Scientist: The target is a bacterial DUF1902 domain-containing protein, with this sequence: MAYTVQATWDEEAKVWVAESEDVPGLATEAESPEALLNKLRVLVPELLELNGCLPSNEKSVEVVIRYQREERATVPLAA

The starting binder is a 126-residue nanobody: EVQLVESGGGLVQPGGSLRLSCAASGRTRPFAFMAWYRQAPGKGRELVAGISNNGRTNYADSVKGRFTISRDNAKNTLYLQMNSLRPEDTAVYYCVAAKTYLTGPRVYDEDKYDYWGQGTLVTVSS

The two are predicted to dock like this:
Amino acid sequence: MAYTVQATWDEEAKVWVAESEDVPGLATEAESPEALLNKLRVLVPELLELNGCLPSNEKSVEVVIRYQREERATVPLAA
Amino acid sequence: EVQLVESGGGLVQPGGSLRLSCAASGRTRPFAFMAWYRQAPGKGRELVAGISNNGRTNYADSVKGRFTISRDNAKNTLYLQMNSLRPEDTAVYYCVAAKTYLTGPRVYDEDKYDYWGQGTLVTVSS
């Protein structure tokens, strides 16, 4: 079973903000995808256990992190 | 920047009640975890109560049944209702917040909280 985490870029704060419908309560922030994954490796299993959602016949879980960043730019047109 | 400002402290007789509030500014998203710490004269800081963004609570054994923590995510405000106050509850009470969800022993780790308020004094005396 895969648990999806949405990581949205917050341009003002310059961090990736993680949340998940699959992992209730999940909330954390990190400056990079690597730092975020390191936090999620600890936090996801802890929250699954806290929520009573640990799979009883599994030795590991898959976490899918979907990164979303939107940038807007104005580009000049040739005269 | 992010600021936490406590209010509601004061002098109260034993057996009395107080309600502490903490207003957060400088951030629109709710904090993943918020808590009240306290520091009595001559002692270290200790957790009083904590609450997660989805309403899970932690209480120090010394305050269970007497204190109730709550929060209003829309107002970005944290509360502590303190009933049946005792002289040993006398302390400076600090509002604290974390950007990462805290559970288990991390709730008691001062270093896991990103922001600290200035504190509000509660004195319980005859």
């Amino acid at each position: 079973m895969a648990y999806t985490v949405q990581a949205t870029w917050d341009e003002e704060a310059k961090v990736w903000v993680a949340e998940s419908e699959d992992v209730p309560g999940l909330a954390t922030e990190a400056e990079s995808p690597e730092a975020l994954l390191n936090k999620l490796r600890v936090l996801v299993p802890e929250l699954l256990e806290l929520n009573g959602c640990l799979p009883s016949n599994e030795k590991s879980v898959e976490v899918v992190i979907r990164y979303q960043r939107e940038e807007r730019a104005t580009v000049p047109l040739a005269a | 920047e992010v600021q936490l400002v406590e209010s509601g402290g004061g002098l109260v007789q034993p057996g009395g009640s107080l309600r502490l509030s903490c207003a957060a500014s400088g951030r629109t998203r709710p904090f993943a975890f918020m808590a009240w710490y306290r520091q009595a004269p001559g002692k270290g800081r200790e957790l009083v109560a904590g609450i997660s963004n989805n309403g899970r609570t932690n209480y120090a054994d010394s305050v269970k049944g007497r204190f109730t923590i709550s929060r209003d995510n829309a107002k970005n405000t944290l509360y502590l209702q303190m009933n049946s106050l005792r002289p040993e509850d006398t302390a400076v009470y600090y509002c604290v917040a974390a950007k990462t969800y805290l559970t288990g022993p991390r709730v008691y780790d001062e270093d896991k909280y990103d922001y600290w308020g200035q504190g509000t004094l509660v004195t319980v005396s005859s």

How does it sit on the target?

Colleague: The structures and binding effects here are all computed estimates that would need confirming by experiment. Numbering runs sequentially along each chain, without an antibody scheme.

The binder's CDR1 faces the target's strands, where Arg27 forms a salt bridge with target Glu29, and Arg29 pairs with target Asp10 and Glu29 while resting on Val17. Binder Ala32 lies against target Ala27. In CDR2, Arg56 reaches target Leu50 and Asn51. In CDR3, Lys99, Thr100 and Tyr101 follow target Glu29, Thr28 and Ala27, while Tyr101, Thr103 and Arg106 meet a helical patch of the target formed by Leu43, Glu46, Leu47 and Leu50.

Scientist: After T100D in CDR3, how well does this binder bind?

Colleague: Probably about as well as before, by the prediction. Thr100 touches target Thr28 and hydrogen bonds to it. Aspartate keeps the bond and trades that packing for contact and a salt bridge with target Lys39, while binder Arg56 gains a hydrogen bond to the backbone of target Leu50. The cost of taking a charge out of water may cancel these gains. The starting design remains our reference, the best so far.

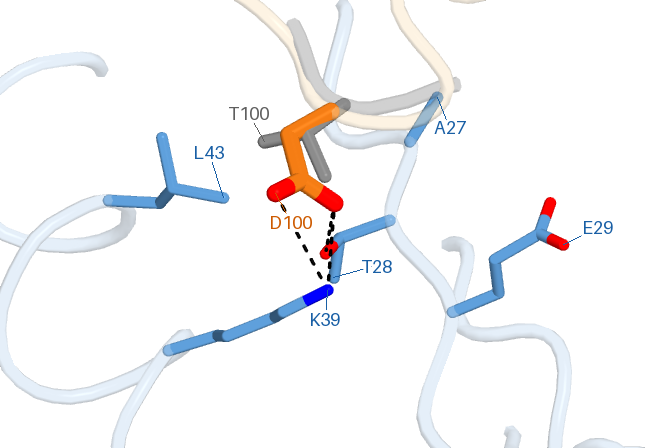
T100D is shown near target Thr28, Lys39 and Leu43, with the old side chain gray, the new one orange and target residues blue. Each close-up shows one of several predicted models, with close polar atoms joined by dashes; the description keeps to bonds found in a majority of the models.

Scientist: What's T103I, also in CDR3, likely to do to binding?

Colleague: It's predicted to diminish it. Threonine touches only target Glu46, whereas isoleucine also reaches Leu47 and Leu50. However, binder Tyr101 loses its contact with Leu50, so the added hydrophobic bulk may simply compete with a neighbour for the same surface. Thr103 stays.

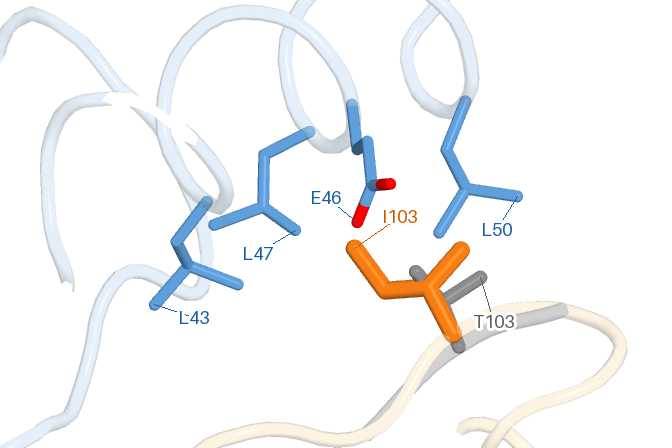
T103I is shown beside target Glu46, Leu47 and Leu50.

Scientist: Explain what R29N in CDR1 does to binding.

Colleague: It greatly impairs predicted binding. Arginine's long, positive side chain spans target Asp10 and Glu29. Asparagine is short and neutral, so it presumably cannot replace either salt bridge, and the variant has no reliable placement on the target. The change is dropped.

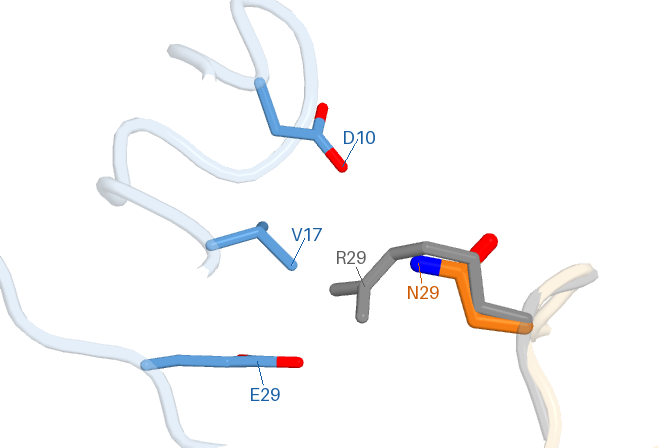
R29N is laid onto the earlier design's pose, with target Asp10, Val17 and Glu29.

Scientist: Does the N53F variant, in CDR2, represent an improvement?

Colleague: No, a large predicted regression. Asn53 only grazes target loop residues Gly25 and Ala27, and with phenylalanine the binding arrangement becomes uncertain. There may be no room for a ring, though such faint contacts don't establish the cause. Asn53 is kept.

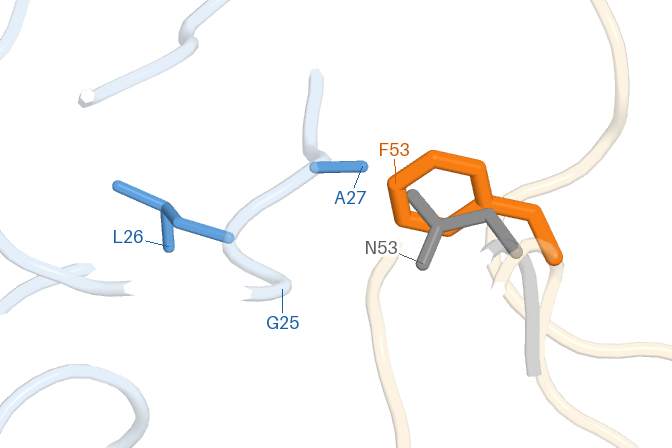
N53F is shown with target Gly25, Leu26 and Ala27.

Scientist: Is the R56I variant, in the same loop, worse at binding than the reference?

Colleague: Yes, it's predicted to be worse. Arginine lies against target Leu50 and hydrogen bonds to Asn51, while isoleucine makes no consistent contact with the target. A hydrophobic residue could suit leucine, but this one probably lacks the reach, and its side chain cannot hydrogen bond. Arg56 stays.

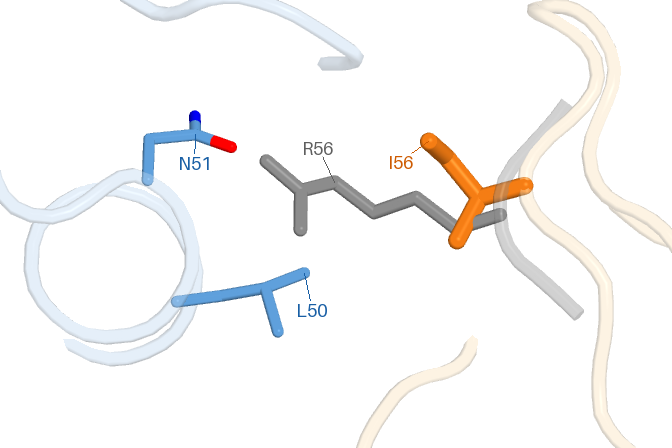
R56I is shown near target Leu50 and Asn51.

Scientist: Suppose someone swaps in A32Y in CDR1. Would that be an upgrade?

Colleague: Yes, a predicted upgrade. Alanine touches only target Ala27, while tyrosine covers both Ala27 and Thr28, and the binder shifts its position. Binder Arg29 now touches target Ala13, Lys99 gains a backbone hydrogen bond to target Thr28, and Thr100 meets target Leu43. In exchange, binder Arg56 comes off target Leu50, and Tyr101 off target Gly25 and Leu47. The benefit may come from both the broad ring and the new seating. This variant becomes the reference.

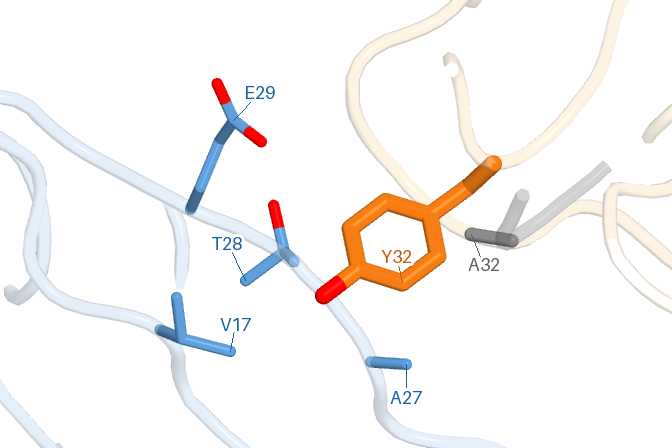
A32Y is shown with target Val17, Ala27, Thr28 and Glu29.

Scientist: With T100H added in CDR3, how well does it bind?

Colleague: Much less well, according to the prediction. In the reference, Thr100 hydrogen bonds to target Thr28 and fits against both Thr28 and Leu43. Histidine leaves no convincing bound arrangement, perhaps because its ring is too large for this spot between strand and helix. Threonine is retained.

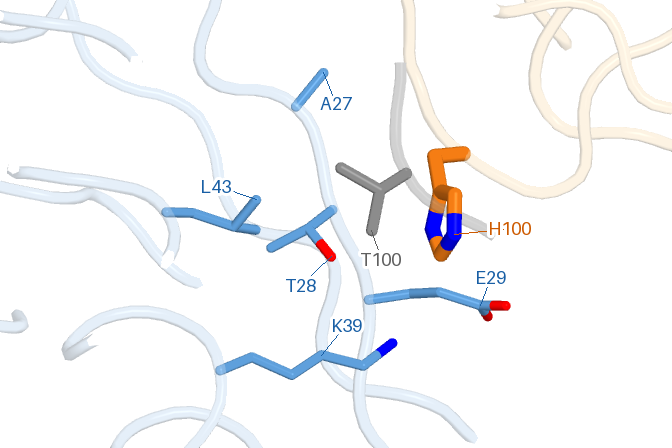
T100H is shown among target Thr28, Lys39 and Leu43.

Scientist: What's R29H in CDR1 likely to do?

Colleague: It's expected to diminish binding sharply. Arg29 now lies across target Ala13 and Val17 as well as pairing with Asp10 and Glu29. Histidine is shorter and mostly uncharged at neutral pH, which probably explains why the variant cannot be placed with confidence. The reference is unchanged.

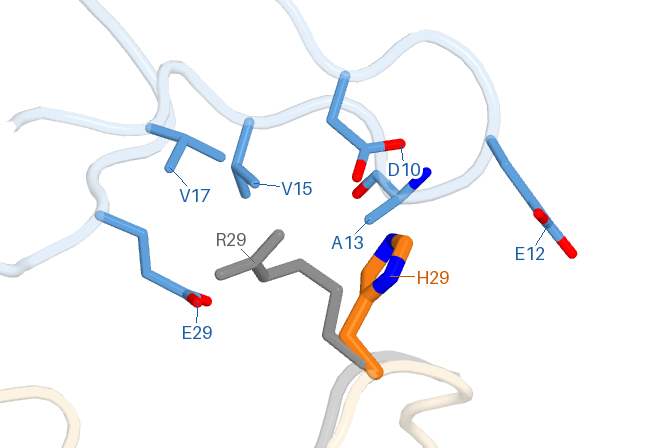
R29H is overlaid on the earlier design's pose, near target Asp10, Ala13, Val17 and Glu29.

Scientist: Explain what R29A does at that position.

Colleague: It severely impairs modelled binding, leaving no dependable pose. A methyl group can make neither salt bridge and offers little to target Ala13 and Val17. Together with asparagine and histidine, this suggests that the acidic site needs length and positive charge, so Arg29 stays.

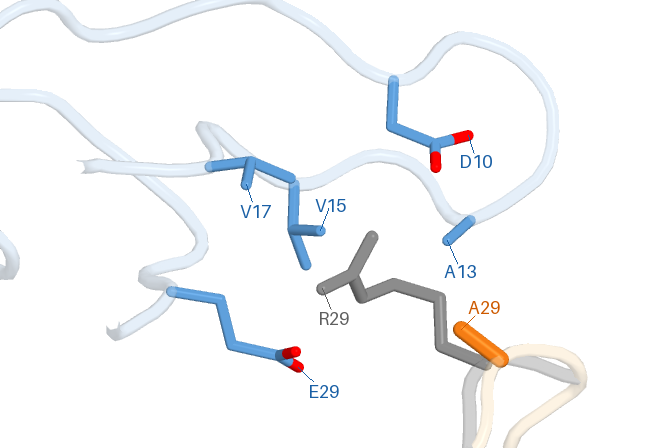
R29A is laid onto the earlier design's pose, beside target Asp10, Ala13, Val17 and Glu29.

Scientist: Does R106P in CDR3 represent an improvement in binding?

Colleague: No, the prediction is a major regression. In the reference, Arg106 forms a salt bridge with target Glu46 and leans on Leu47 and Leu50. With proline, the complex is poorly defined. Proline removes that reach and also constrains the backbone, so it may distort the loop. It isn't carried forward.

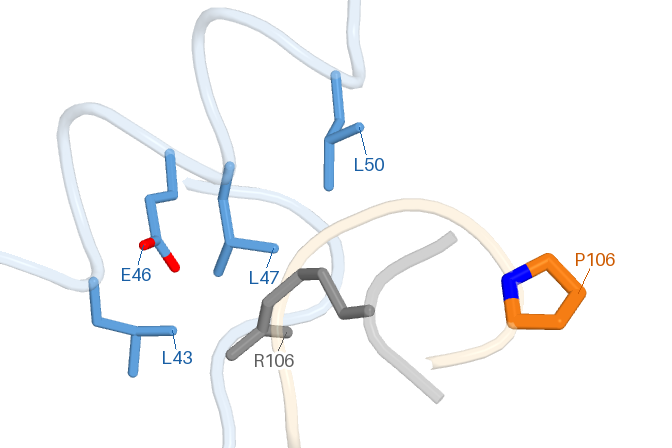
R106P is superimposed on the earlier design's pose, with target Glu46, Leu47 and Leu50.

Scientist: Is the K112Y variant, further along CDR3, worse than the reference?

Colleague: Yes, its computed binding is worse. Lys112 makes a salt bridge with target Glu46, which tyrosine replaces with a hydrogen bond, and binder Arg106 loses contact with target Leu50. A neutral hydroxyl seems a poorer partner for the carboxylate from this position. Lys112 is kept.

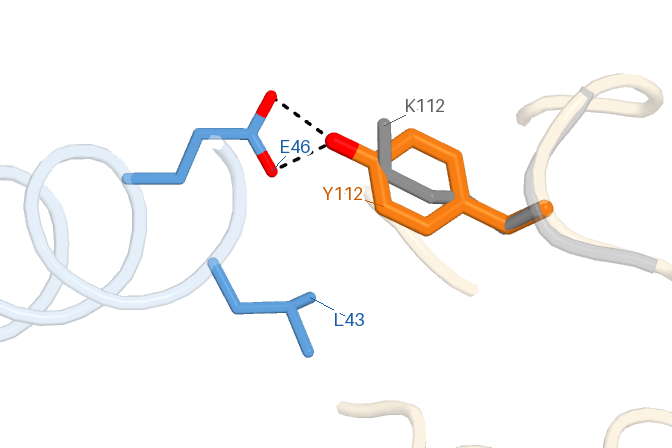
K112Y is shown with target Leu43 and Glu46.

Scientist: Suppose K99Y goes into CDR3. Would that be an upgrade?

Colleague: No, a steep predicted downgrade. Lys99 lies against target Glu29 and has a backbone hydrogen bond to Thr28. Tyrosine could in principle keep a backbone bond, yet the variant finds no clear seat. The likelier trouble is the ring's bulk or the loss of positive charge beside a glutamate. Lys99 remains.

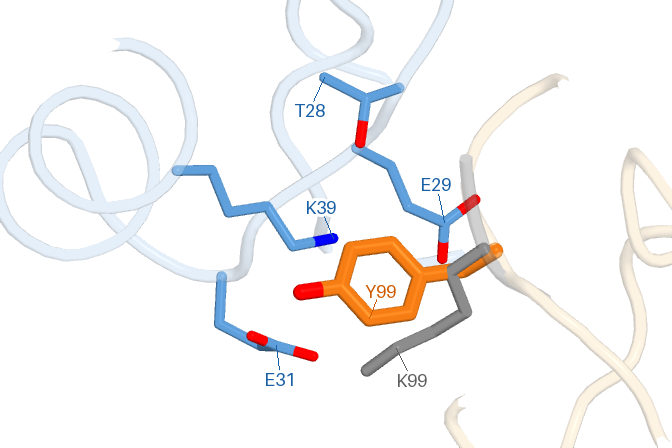
K99Y is laid onto the earlier design's pose, near target Thr28, Glu29, Glu31 and Lys39.

Scientist: After R27S in CDR1, how well does the binder bind?

Colleague: It's expected to bind far less well. Arg27 forms a salt bridge with target Glu29, which small, neutral serine cannot do, and the binder's placement becomes unreliable. Although binder Arg29 pairs with the same glutamate, it apparently isn't enough alone. The change is set aside.

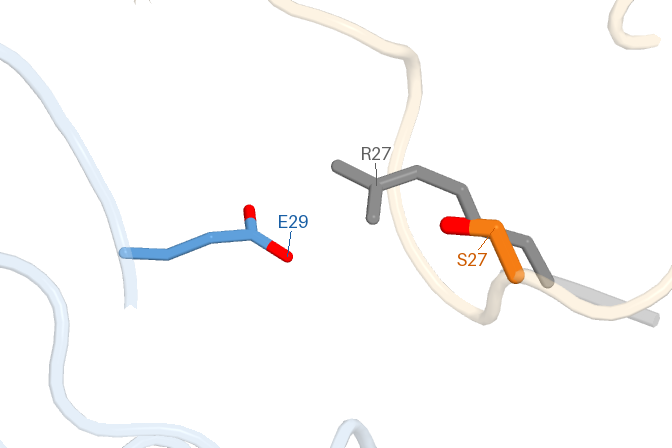
R27S is overlaid on the earlier design's pose, with target Glu29.

Scientist: What's R106Q in CDR3 likely to do to binding?

Colleague: It's predicted to enhance it. Glutamine turns the salt bridge with target Glu46 into a hydrogen bond, keeps touching Leu50 and gives up Leu47. Binder Asp109 also ends up near target Glu46, a like charge. Those contacts don't readily explain a gain. Possibly a smaller polar residue fits better while binder Lys112 supplies the countercharge. It also suggests that proline's problem goes beyond lost charge. The reference now carries A32Y and R106Q.

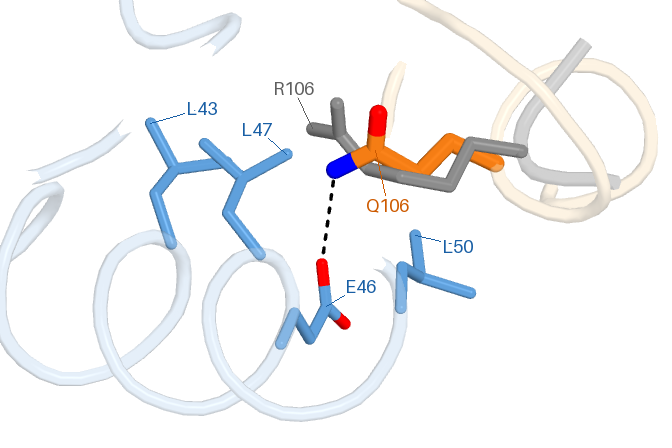
R106Q is shown beside target Glu46, Leu47 and Leu50.

Scientist: Explain what T100K in CDR3 does to that binder.

Colleague: It strongly impairs predicted binding, and no trustworthy pose emerges. Threonine's hydrogen bond to target Thr28 and its fit against Leu43 are probably disrupted, and lysine brings a positive charge near target Lys39. Since aspartate is tolerated in the starting design and histidine fares badly after A32Y, a compact polar residue seems to suit this site. Thr100 stays.

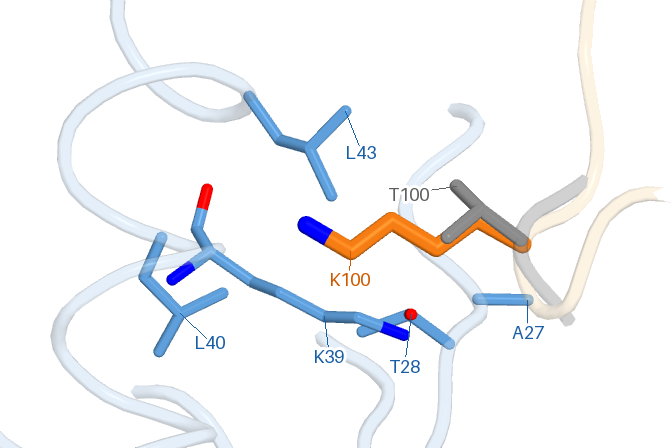
T100K is laid onto the earlier design's pose, among target Thr28, Lys39 and Leu43.

Scientist: Does the R27Y variant in CDR1 represent an improvement?

Colleague: No, a large regression in computed binding. Tyrosine offers size and a hydroxyl but cannot reproduce arginine's salt bridge with target Glu29, and the bound position is left in doubt. With both a small and a large neutral residue faring poorly, charge looks like the missing ingredient. Arg27 is retained.

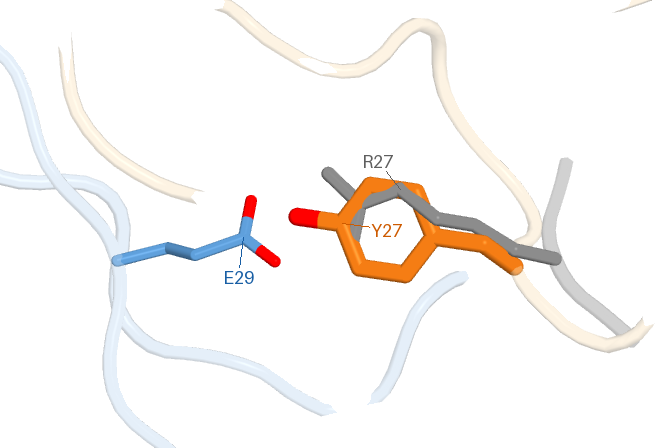
R27Y is superimposed on the earlier design's pose, beside target Glu29.

Scientist: Is the Y32V variant, also in CDR1, worse than the reference?

Colleague: Yes, it's predicted to be far worse. Tyr32 covers target Ala27 and Thr28, whereas valine yields no settled complex. Smaller size can't be the whole story, because the starting design docks with alanine there. Valine's branching next to the backbone may fit badly, though the two designs also differ at position 106. Tyr32 stays.

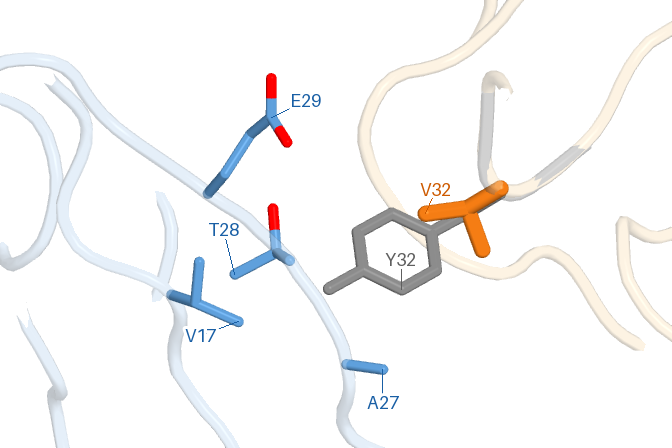
Y32V is laid onto the earlier design's pose, with target Val17, Ala27 and Thr28.

Scientist: Suppose someone swaps in Y101F in CDR3. Would that be an upgrade?

Colleague: No, a major predicted downgrade, without a credible docking position. Tyr101 rests on target Ala27, and their backbones share a hydrogen bond. Phenylalanine lacks only the hydroxyl and should be capable of both, so the contacts don't explain this result. The hydroxyl might help shape the binder's own loop. Tyrosine is kept.

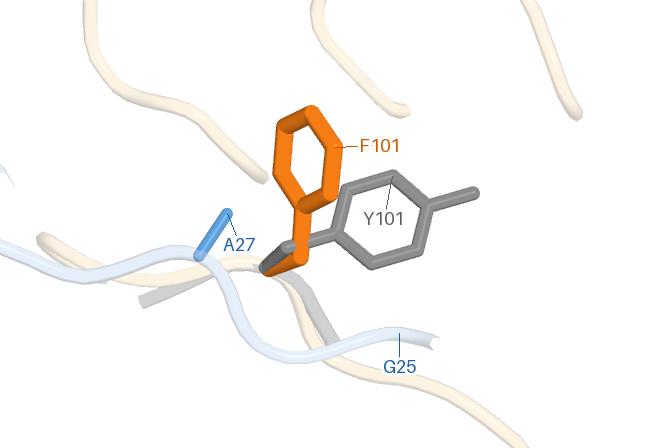
Y101F is overlaid on the earlier design's pose, near target Gly25 and Ala27.

Scientist: Which design comes out best overall?

Colleague: The one carrying A32Y and R106Q. It is predicted to bind far better than the starting design, with a confidently modelled interface. Its sequence is: EVQLVESGGGLVQPGGSLRLSCAASGRTRPFYFMAWYRQAPGKGRELVAGISNNGRTNYADSVKGRFTISRDNAKNTLYLQMNSLRPEDTAVYYCVAAKTYLTGPQVYDEDKYDYWGQGTLVTVSS

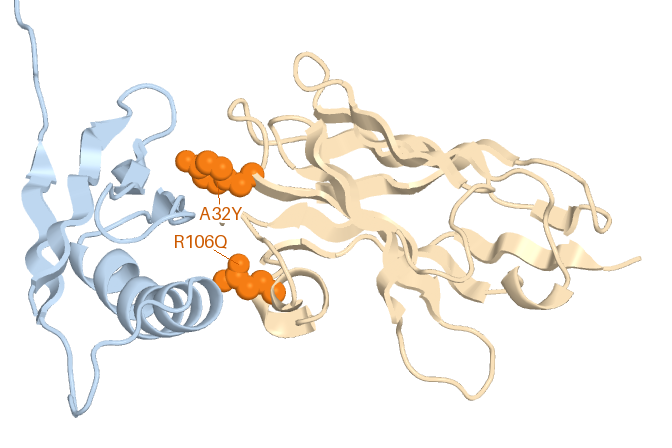
The whole final complex is shown with the target pale blue, the binder pale orange and the side chains changed by A32Y and R106Q as orange spheres.

Scientist: So what does this target want from a binder?

Colleague: The predictions favor long, positive side chains facing its acidic strands, with binder Arg27 and Lys99 at target Glu29, and Arg29 spanning target Asp10 and Glu29. Along target Ala27 and Thr28, they favor tyrosine at binder position 32, a compact hydrogen-bonding residue at 100 and tyrosine, hydroxyl included, at 101. The backbones of binder Lys99 and Tyr101 pair with those of target Glu29 and Ala27. At the helix, they favor binder Lys112 as the charged partner of target Glu46, with Gln106 hydrogen bonding to that glutamate and joining binder Pro105 against target Leu50.

They argue against neutral replacements at binder positions 27, 29, 99 and 112, bulky residues at 53 and 100, valine at 32 and proline at 106. Nor do they reward simply adding hydrophobic side chains near the target's leucines, since isoleucine at either 56 or 103 lowers predicted binding.